Engineer: The target is a nucleoside-diphosphate sugar epimerase from Bacillaceae, possibly just one domain of it.

Target sequence: MPEIKVDPDKVTPILNNLKRKTEDLETSNPNPTFSTSDLDFLIKIQSIEENYYSTLNNYKDALIKVESSVDEAVQAYVETDENLAKQIGPLPVK

Starting minibinder: DEKLKEELEELIALFEILEKWQDFQLELLEEEGKFVKSKKSSGSGDDGPPPPDDDGKSTLEYFIPRYKKLQPWFKEAMELLRALLELFDEKDS

Predicted starting complex, target first:
């Protein structure tokens, strides 16, 4: 019997909330590029803006990869549980 | 299993660093926003993307509330990631 480290009843609600947070993350810059300006202030703002969206895109990419890995782990656990249920009834220890 | 746990740990550590960096970025934006707003004497915020060719005032008013919303988003996301890590890290059969 394989060692089971995943409890789908506990993992699935957390994963779904994380997926919603990931979808809510606005990673596209709606702000058009500023006209070129001699003002150091506007250059600083543009740099902060570029860093903001670059960082958010990195967050989203990392979250999507982890969410996919968790989905695979949960699916493997579900397939194992279904096979046990087909043969004999008792639940494995969680 | 072990790779997923390592990915979760690395992501949580990265988010903690980036949360602090984002707090620093918000402080920079608020400092510049005070300077711009005192010239204008306006207290009203705008909820749309800024128009092109603005002097940066609309951009500040757009991004400051976005950074403020992002702070609780980070905290909630990190709580969810830590909860997942604990579920995979609970080893005890």

How does this design sit on the target?

Analyst: It has two helices joined by a long loop, and no reliable placement on the target. All structures and binding effects here, however plausible, are computed rather than measured. Each trial changes the best binder so far, called the parent sequence.

Engineer: Predict the consequence of Pro50Ala + Glu76Asp for target engagement.

Analyst: Probably no change in engagement. The binder's loop loses a rigid proline and an acid in helix 2 shortens, but neither version settles on the target. The parent sequence stays.

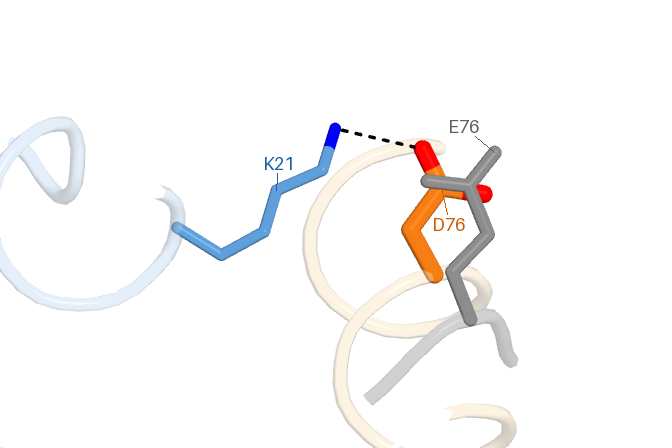
Glu76Asp near target Lys21, with the old side chain gray, the new one orange and the target blue. These views use one predicted model apiece and draw its polar contacts as dashes; a bond that most other predictions lack is treated as absent in the text.

Engineer: True or false: Glu7Asp + Leu84Glu changes binding very little.

Analyst: False; predicted binding deteriorates. There are no dependable contacts to explain it, though aspartate may weaken helix 1, and a charge replacing leucine may disturb packing along helix 2.

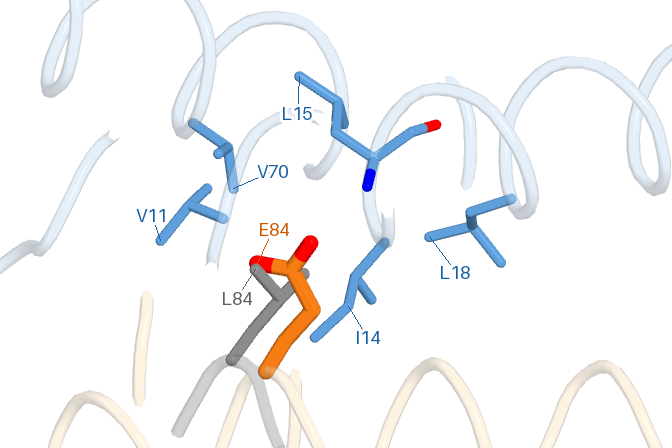
Leu84Glu with target Val11, Ile14, Leu15, Leu18 and Val70.

Engineer: What is the expected effect of Glu7Ile + Trp73Leu + Glu76Lys?

Analyst: It is expected to diminish binding. Helix 1 loses an acid, while helix 2 loses a large ring and has a charge reversed. With the placement still uncertain, the cause is unclear.

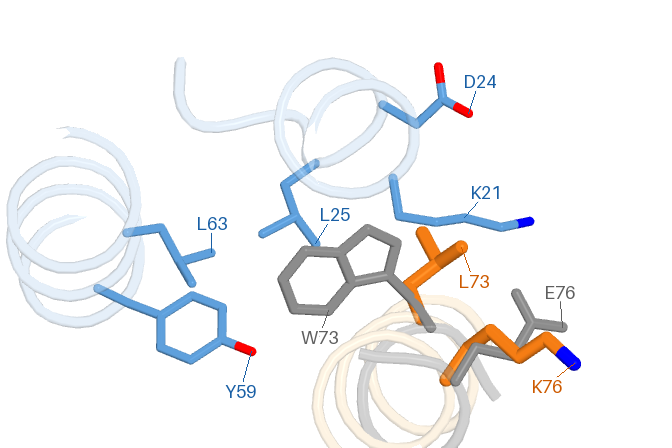
Trp73Leu + Glu76Lys with target Lys21, Asp24, Leu25, Tyr59 and Leu63.

Engineer: After Phe15Glu + Phe74Tyr + Glu76Leu, does the binder attach better?

Analyst: No, it is predicted to attach less well. Charge in helix 1 and a hydroxyl in helix 2 may spoil nonpolar surfaces, but an acid is also lost, and no trustworthy contacts separate these effects.

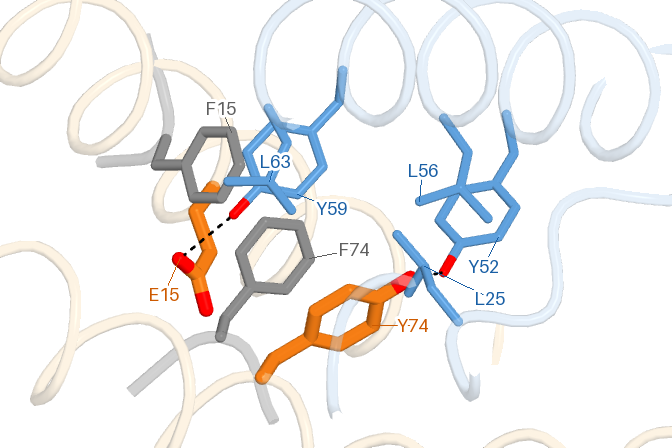
Phe15Glu + Phe74Tyr with target Leu25, Tyr52, Leu56, Tyr59 and Leu63.

Engineer: Predict what Val36Ala + Leu84Ile + Phe88Leu does to engagement.

Analyst: Probably very little. These changes in the loop and helix 2 shrink or reshape side chains while keeping them hydrophobic, and the binder's position remains unresolved.

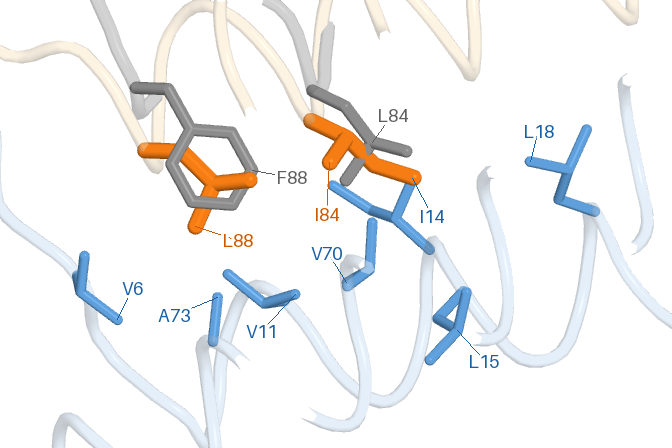
Leu84Ile + Phe88Leu with target Val6, Val11, Ile14, Val70 and Ala73.

Engineer: True or false: Val36Thr + Gly56Val leaves binding much the same.

Analyst: True, as modelled. Neither a loop hydroxyl nor the accompanying bulk in helix 2 gives the binder a definite seat. The starting design is still the parent sequence.

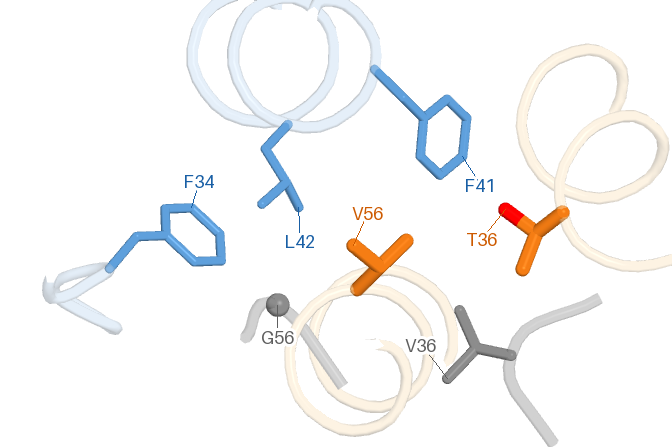
Val36Thr + Gly56Val with target Phe34, Phe41 and Leu42.

Engineer: What effect is expected from Ala77Pro + Phe88Tyr?

Analyst: Diminished binding is expected. Both lie in helix 2, where proline could break the backbone hydrogen bonding. Without reliable contacts, the added tyrosine hydroxyl cannot be ruled out.

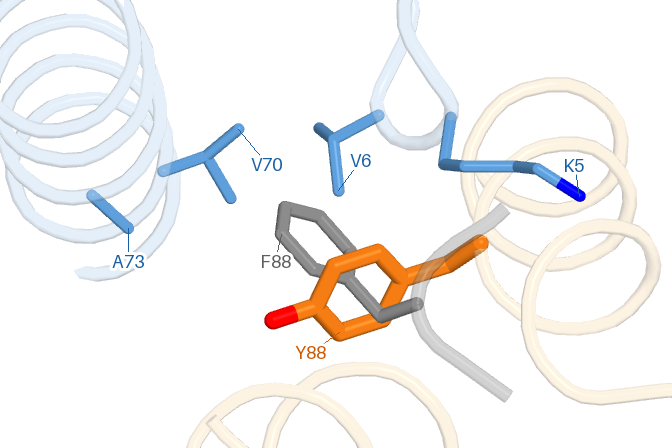
Phe88Tyr with target Lys5, Val6, Val70 and Ala73.

Engineer: Does the binder attach better after Leu29Tyr?

Analyst: Yes, it is predicted to attach better, and it now takes a well-defined position. Binder Tyr29, in helix 1, lies against target Glu49 and hydrogen bonds to it. Leucine's side chain cannot form that bond, so the hydroxyl plausibly helps locate the helix. This becomes the parent sequence.

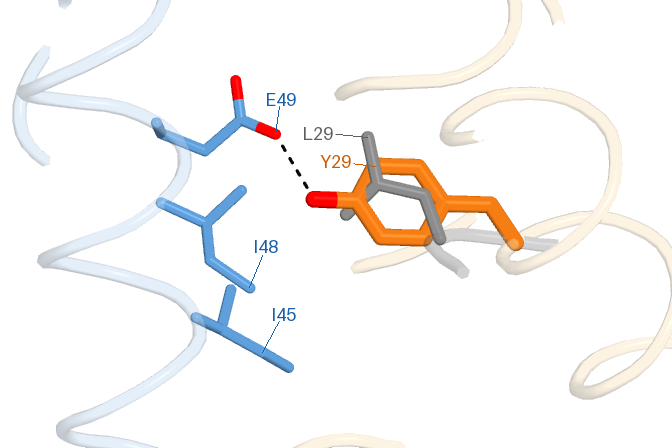
Leu29Tyr with target Ile45, Ile48 and Glu49.

Engineer: Predict the consequence of Asp53Tyr + Glu90Leu.

Analyst: Probably no change in engagement, so the parent sequence stays. These sites, in the loop and helix 2, make no lasting target contact before or after. Elsewhere, binder Val36 meets target Phe41, while binder Gln22 leaves target Tyr52.

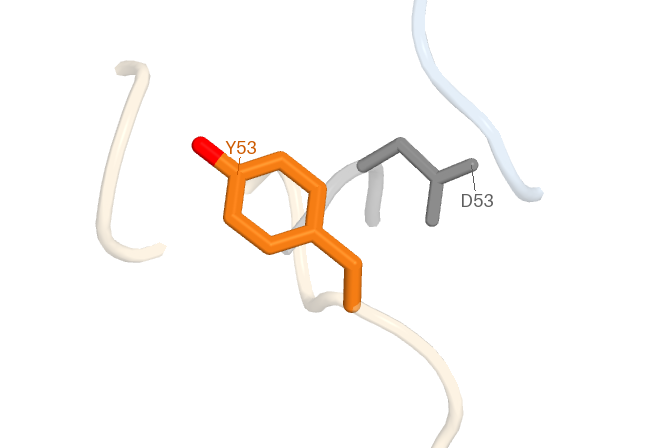
Asp53Tyr, with the old binder laid onto the new pose and no target residue close enough to draw.

Engineer: True or false: Tyr29Asn + Leu80Ser + Glu90Val changes binding very little.

Analyst: False; predicted binding deteriorates sharply, and the defined placement is lost. Asparagine may be too short to replace tyrosine against target Glu49. Small, polar serine probably cannot replace binder Leu80 of helix 2 against target Ile14, Asn17 and Leu18. Binder Glu90 has no stable contact to lose, but the blame cannot be apportioned.

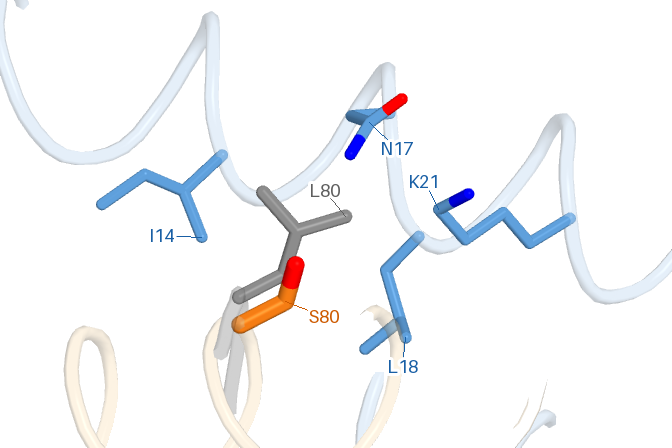
Leu80Ser with target Ile14, Asn17, Leu18 and Lys21.

Engineer: What is the expected effect of Leu14Val + Asp53Leu + Leu81Trp?

Analyst: It is expected to diminish binding. Binder position 14 still touches target Tyr59 but loses a backbone hydrogen bond to it, and the loop's Leu53 only grazes target Leu42. Binder Trp81 keeps leucine's contacts with target Leu18 and Leu63, adding Val66 and Glu67. Its bulk may displace helix 1, since binder Phe15 leaves target Leu63 and binder Leu18 leaves target Tyr52 and Leu56.

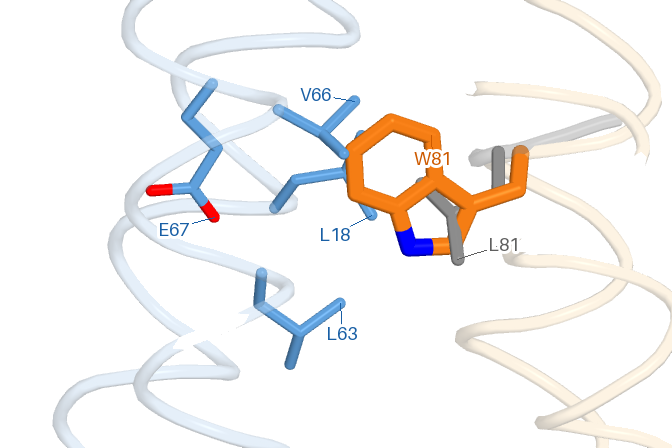
Leu81Trp with target Leu18, Leu63, Val66 and Glu67.

Engineer: After Glu7Leu + Leu11Gly, is attachment better?

Analyst: No, it is predicted to be poorer, and the placement becomes uncertain. In the parent sequence, binder Glu7 only brushes target Val66 and Ser69, whereas binder Leu11 rests on target Ala62, Leu63 and Val66. Glycine removes that hydrophobic cover and may loosen helix 1, making it the likelier cause.

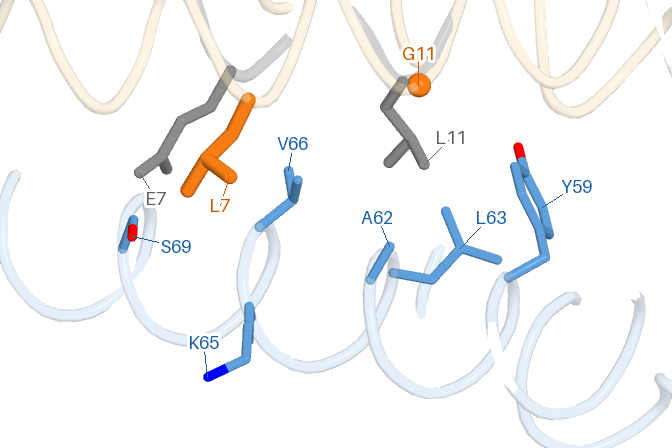
Glu7Leu + Leu11Gly with target Ala62, Leu63, Val66 and Ser69.

Engineer: Predict how Leu18Ile affects engagement.

Analyst: Probably no change, and it is not kept. In helix 1, leucine touches target Tyr52, Leu56 and Tyr59, while isoleucine retains only Tyr59. Gains elsewhere may compensate: binder Gln22 hydrogen bonds to target Tyr52, and binder Thr59 and Phe63 meet target Leu42 and Phe34, respectively.

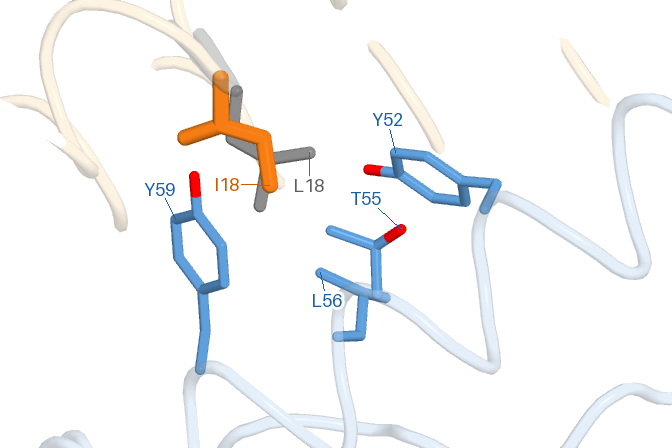
Leu18Ile with target Tyr52, Thr55, Leu56 and Tyr59.

Engineer: True or false: Gln22Thr + Pro52Glu + Glu79Thr makes little difference to binding.

Analyst: False; predicted binding improves, and all three join the parent sequence. Binder Thr22 in helix 1 keeps glutamine's packing against target Tyr52 and adds a hydrogen bond to it, while binder Leu70 reaches target Leu56. The other changes, in the loop and helix 2, involve no persistent contact. The new bond is a plausible cause, though it is not isolated.

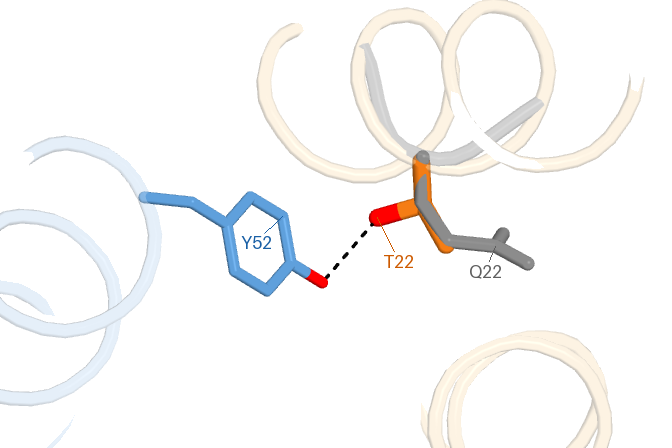
Gln22Thr with target Tyr52.

Engineer: What should be expected of Asp1Ser + Glu76Asp?

Analyst: It is expected to enhance binding, and both carry forward. At the binder's tip, serine rests against target Ile4, which aspartate hardly reaches; shedding a charge may suit that nonpolar neighbor. Either acid at binder position 76 packs against target Lys21 and forms a salt bridge, so the contacts explain the gain only tentatively.

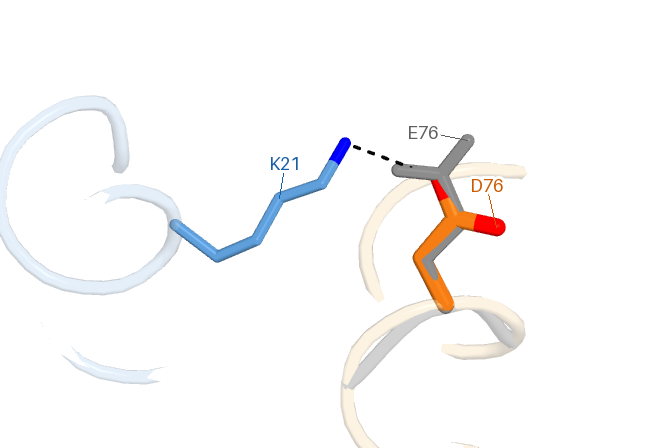
Glu76Asp with target Lys21.

Engineer: Does Leu14Pro + Leu70Met + Leu80Phe make the binder attach better?

Analyst: No, it is predicted to attach far less well. Binder Pro14 still touches target Tyr59 but may distort helix 1. In helix 2, Met70 keeps target Leu56 and trades Tyr52 for Leu25, while Phe80 adds target Lys21. Despite some new packing elsewhere, binder Leu18, Phe63 and Arg66 lose target Tyr52, Pro30 and Ser28, respectively, suggesting a widely disturbed fit.

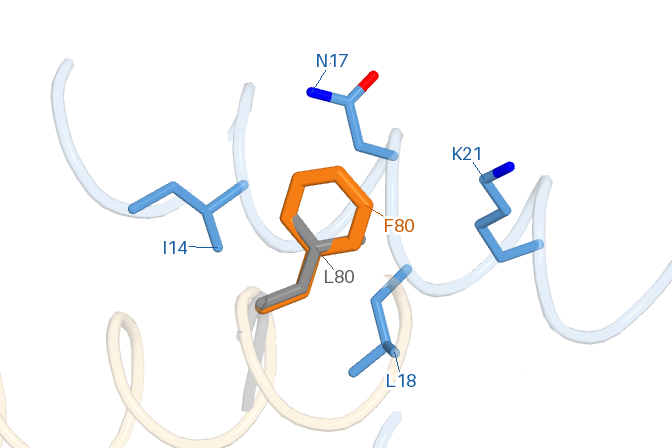
Leu80Phe with target Ile14, Asn17, Leu18 and Lys21.

Engineer: Predict the consequence of Asp53Leu + Lys91Ala for engagement.

Analyst: Probably stronger engagement, and both are kept. Neither old residue holds a steady contact. Binder Leu53 now lies on target Pro32 and Phe34, nonpolar partners suited to leucine, and its backbone hydrogen bonds to that of target Thr33 and Ser35. In helix 2, Ala91 meets target Lys5 and Val6, while other contacts come and go. Asp53Leu also appears in an earlier trial with weaker predicted binding, so its value may depend on the accompanying changes.

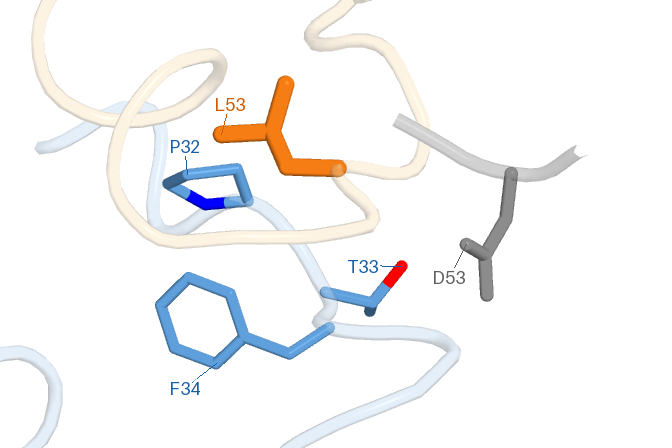
Asp53Leu with target Pro32, Thr33 and Phe34, the old binder laid onto the new pose.

Engineer: True or false: Leu11Met + Trp73Phe changes binding very little.

Analyst: True, by prediction, so the parent sequence stays. Binder Met11 keeps leucine's contacts and adds target Tyr59. Binder Phe73 still touches target Lys21 and Leu25, but loses Leu63 and tryptophan's hydrogen bond to the Lys21 backbone. Gains and losses, including a new bond from binder Glu7 to target Ser69, may cancel.

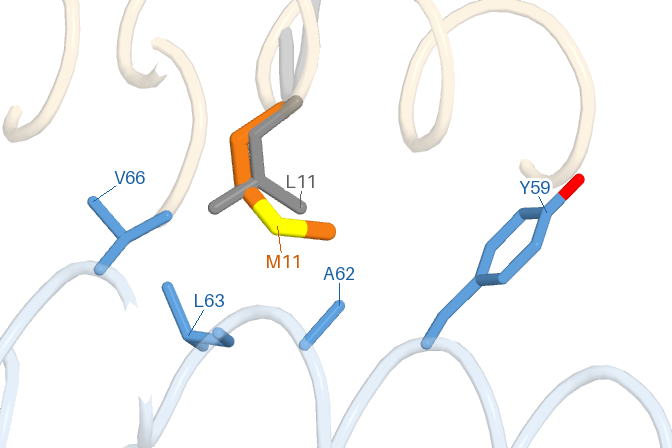
Leu11Met with target Tyr59, Ala62, Leu63 and Val66.

Engineer: Which design is best overall?

Analyst: The one carrying Asp1Ser + Gln22Thr + Leu29Tyr + Pro52Glu + Asp53Leu + Glu76Asp + Glu79Thr + Lys91Ala. It has a confidently modelled interface and far better predicted binding than the start.

Final sequence: SEKLKEELEELIALFEILEKWTDFQLELYEEEGKFVKSKKSSGSGDDGPPPELDDGKSTLEYFIPRYKKLQPWFKDAMTLLRALLELFDEADS

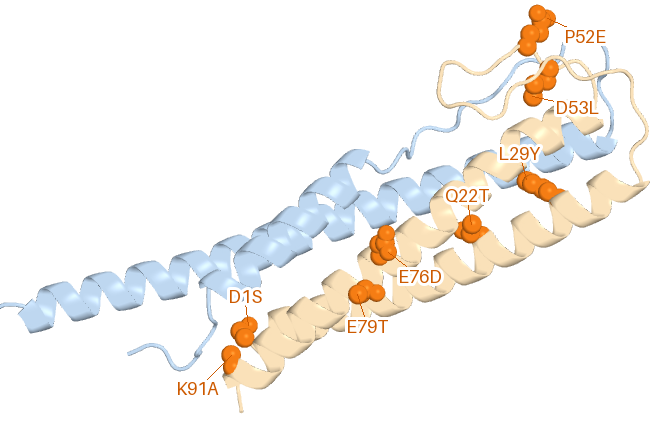
The final complex, target pale blue and binder pale orange, with side chains that differ from the start as orange spheres.

Engineer: What does this target want from a binder?

Analyst: The predictions favor hydrophobic faces on both helices. Binder Leu11, Leu14, Phe15 and Leu18 cover the target helix from Tyr52 to Val66, while binder Leu80, Leu81, Leu84 and Leu87 cover target Val11, Ile14 and Leu18. In the loop, Leu53 adds packing and backbone pairing around target Phe34.

They also favor well-placed polar groups. Tyrosine at binder position 29, bonded to target Glu49, has the clearest support. Binder Thr22 offers a hydroxyl to target Tyr52, and binder Asp76 and Arg66 complement the charges of target Lys21 and Glu26.

Similar hydrophobic replacements appear tolerated at binder positions 11, 18 and 73. The predictions disfavor proline or glycine replacing helical residues, polar groups on the hydrophobic faces, and large rings at binder positions 80 and 81, although each warning rests on combined changes.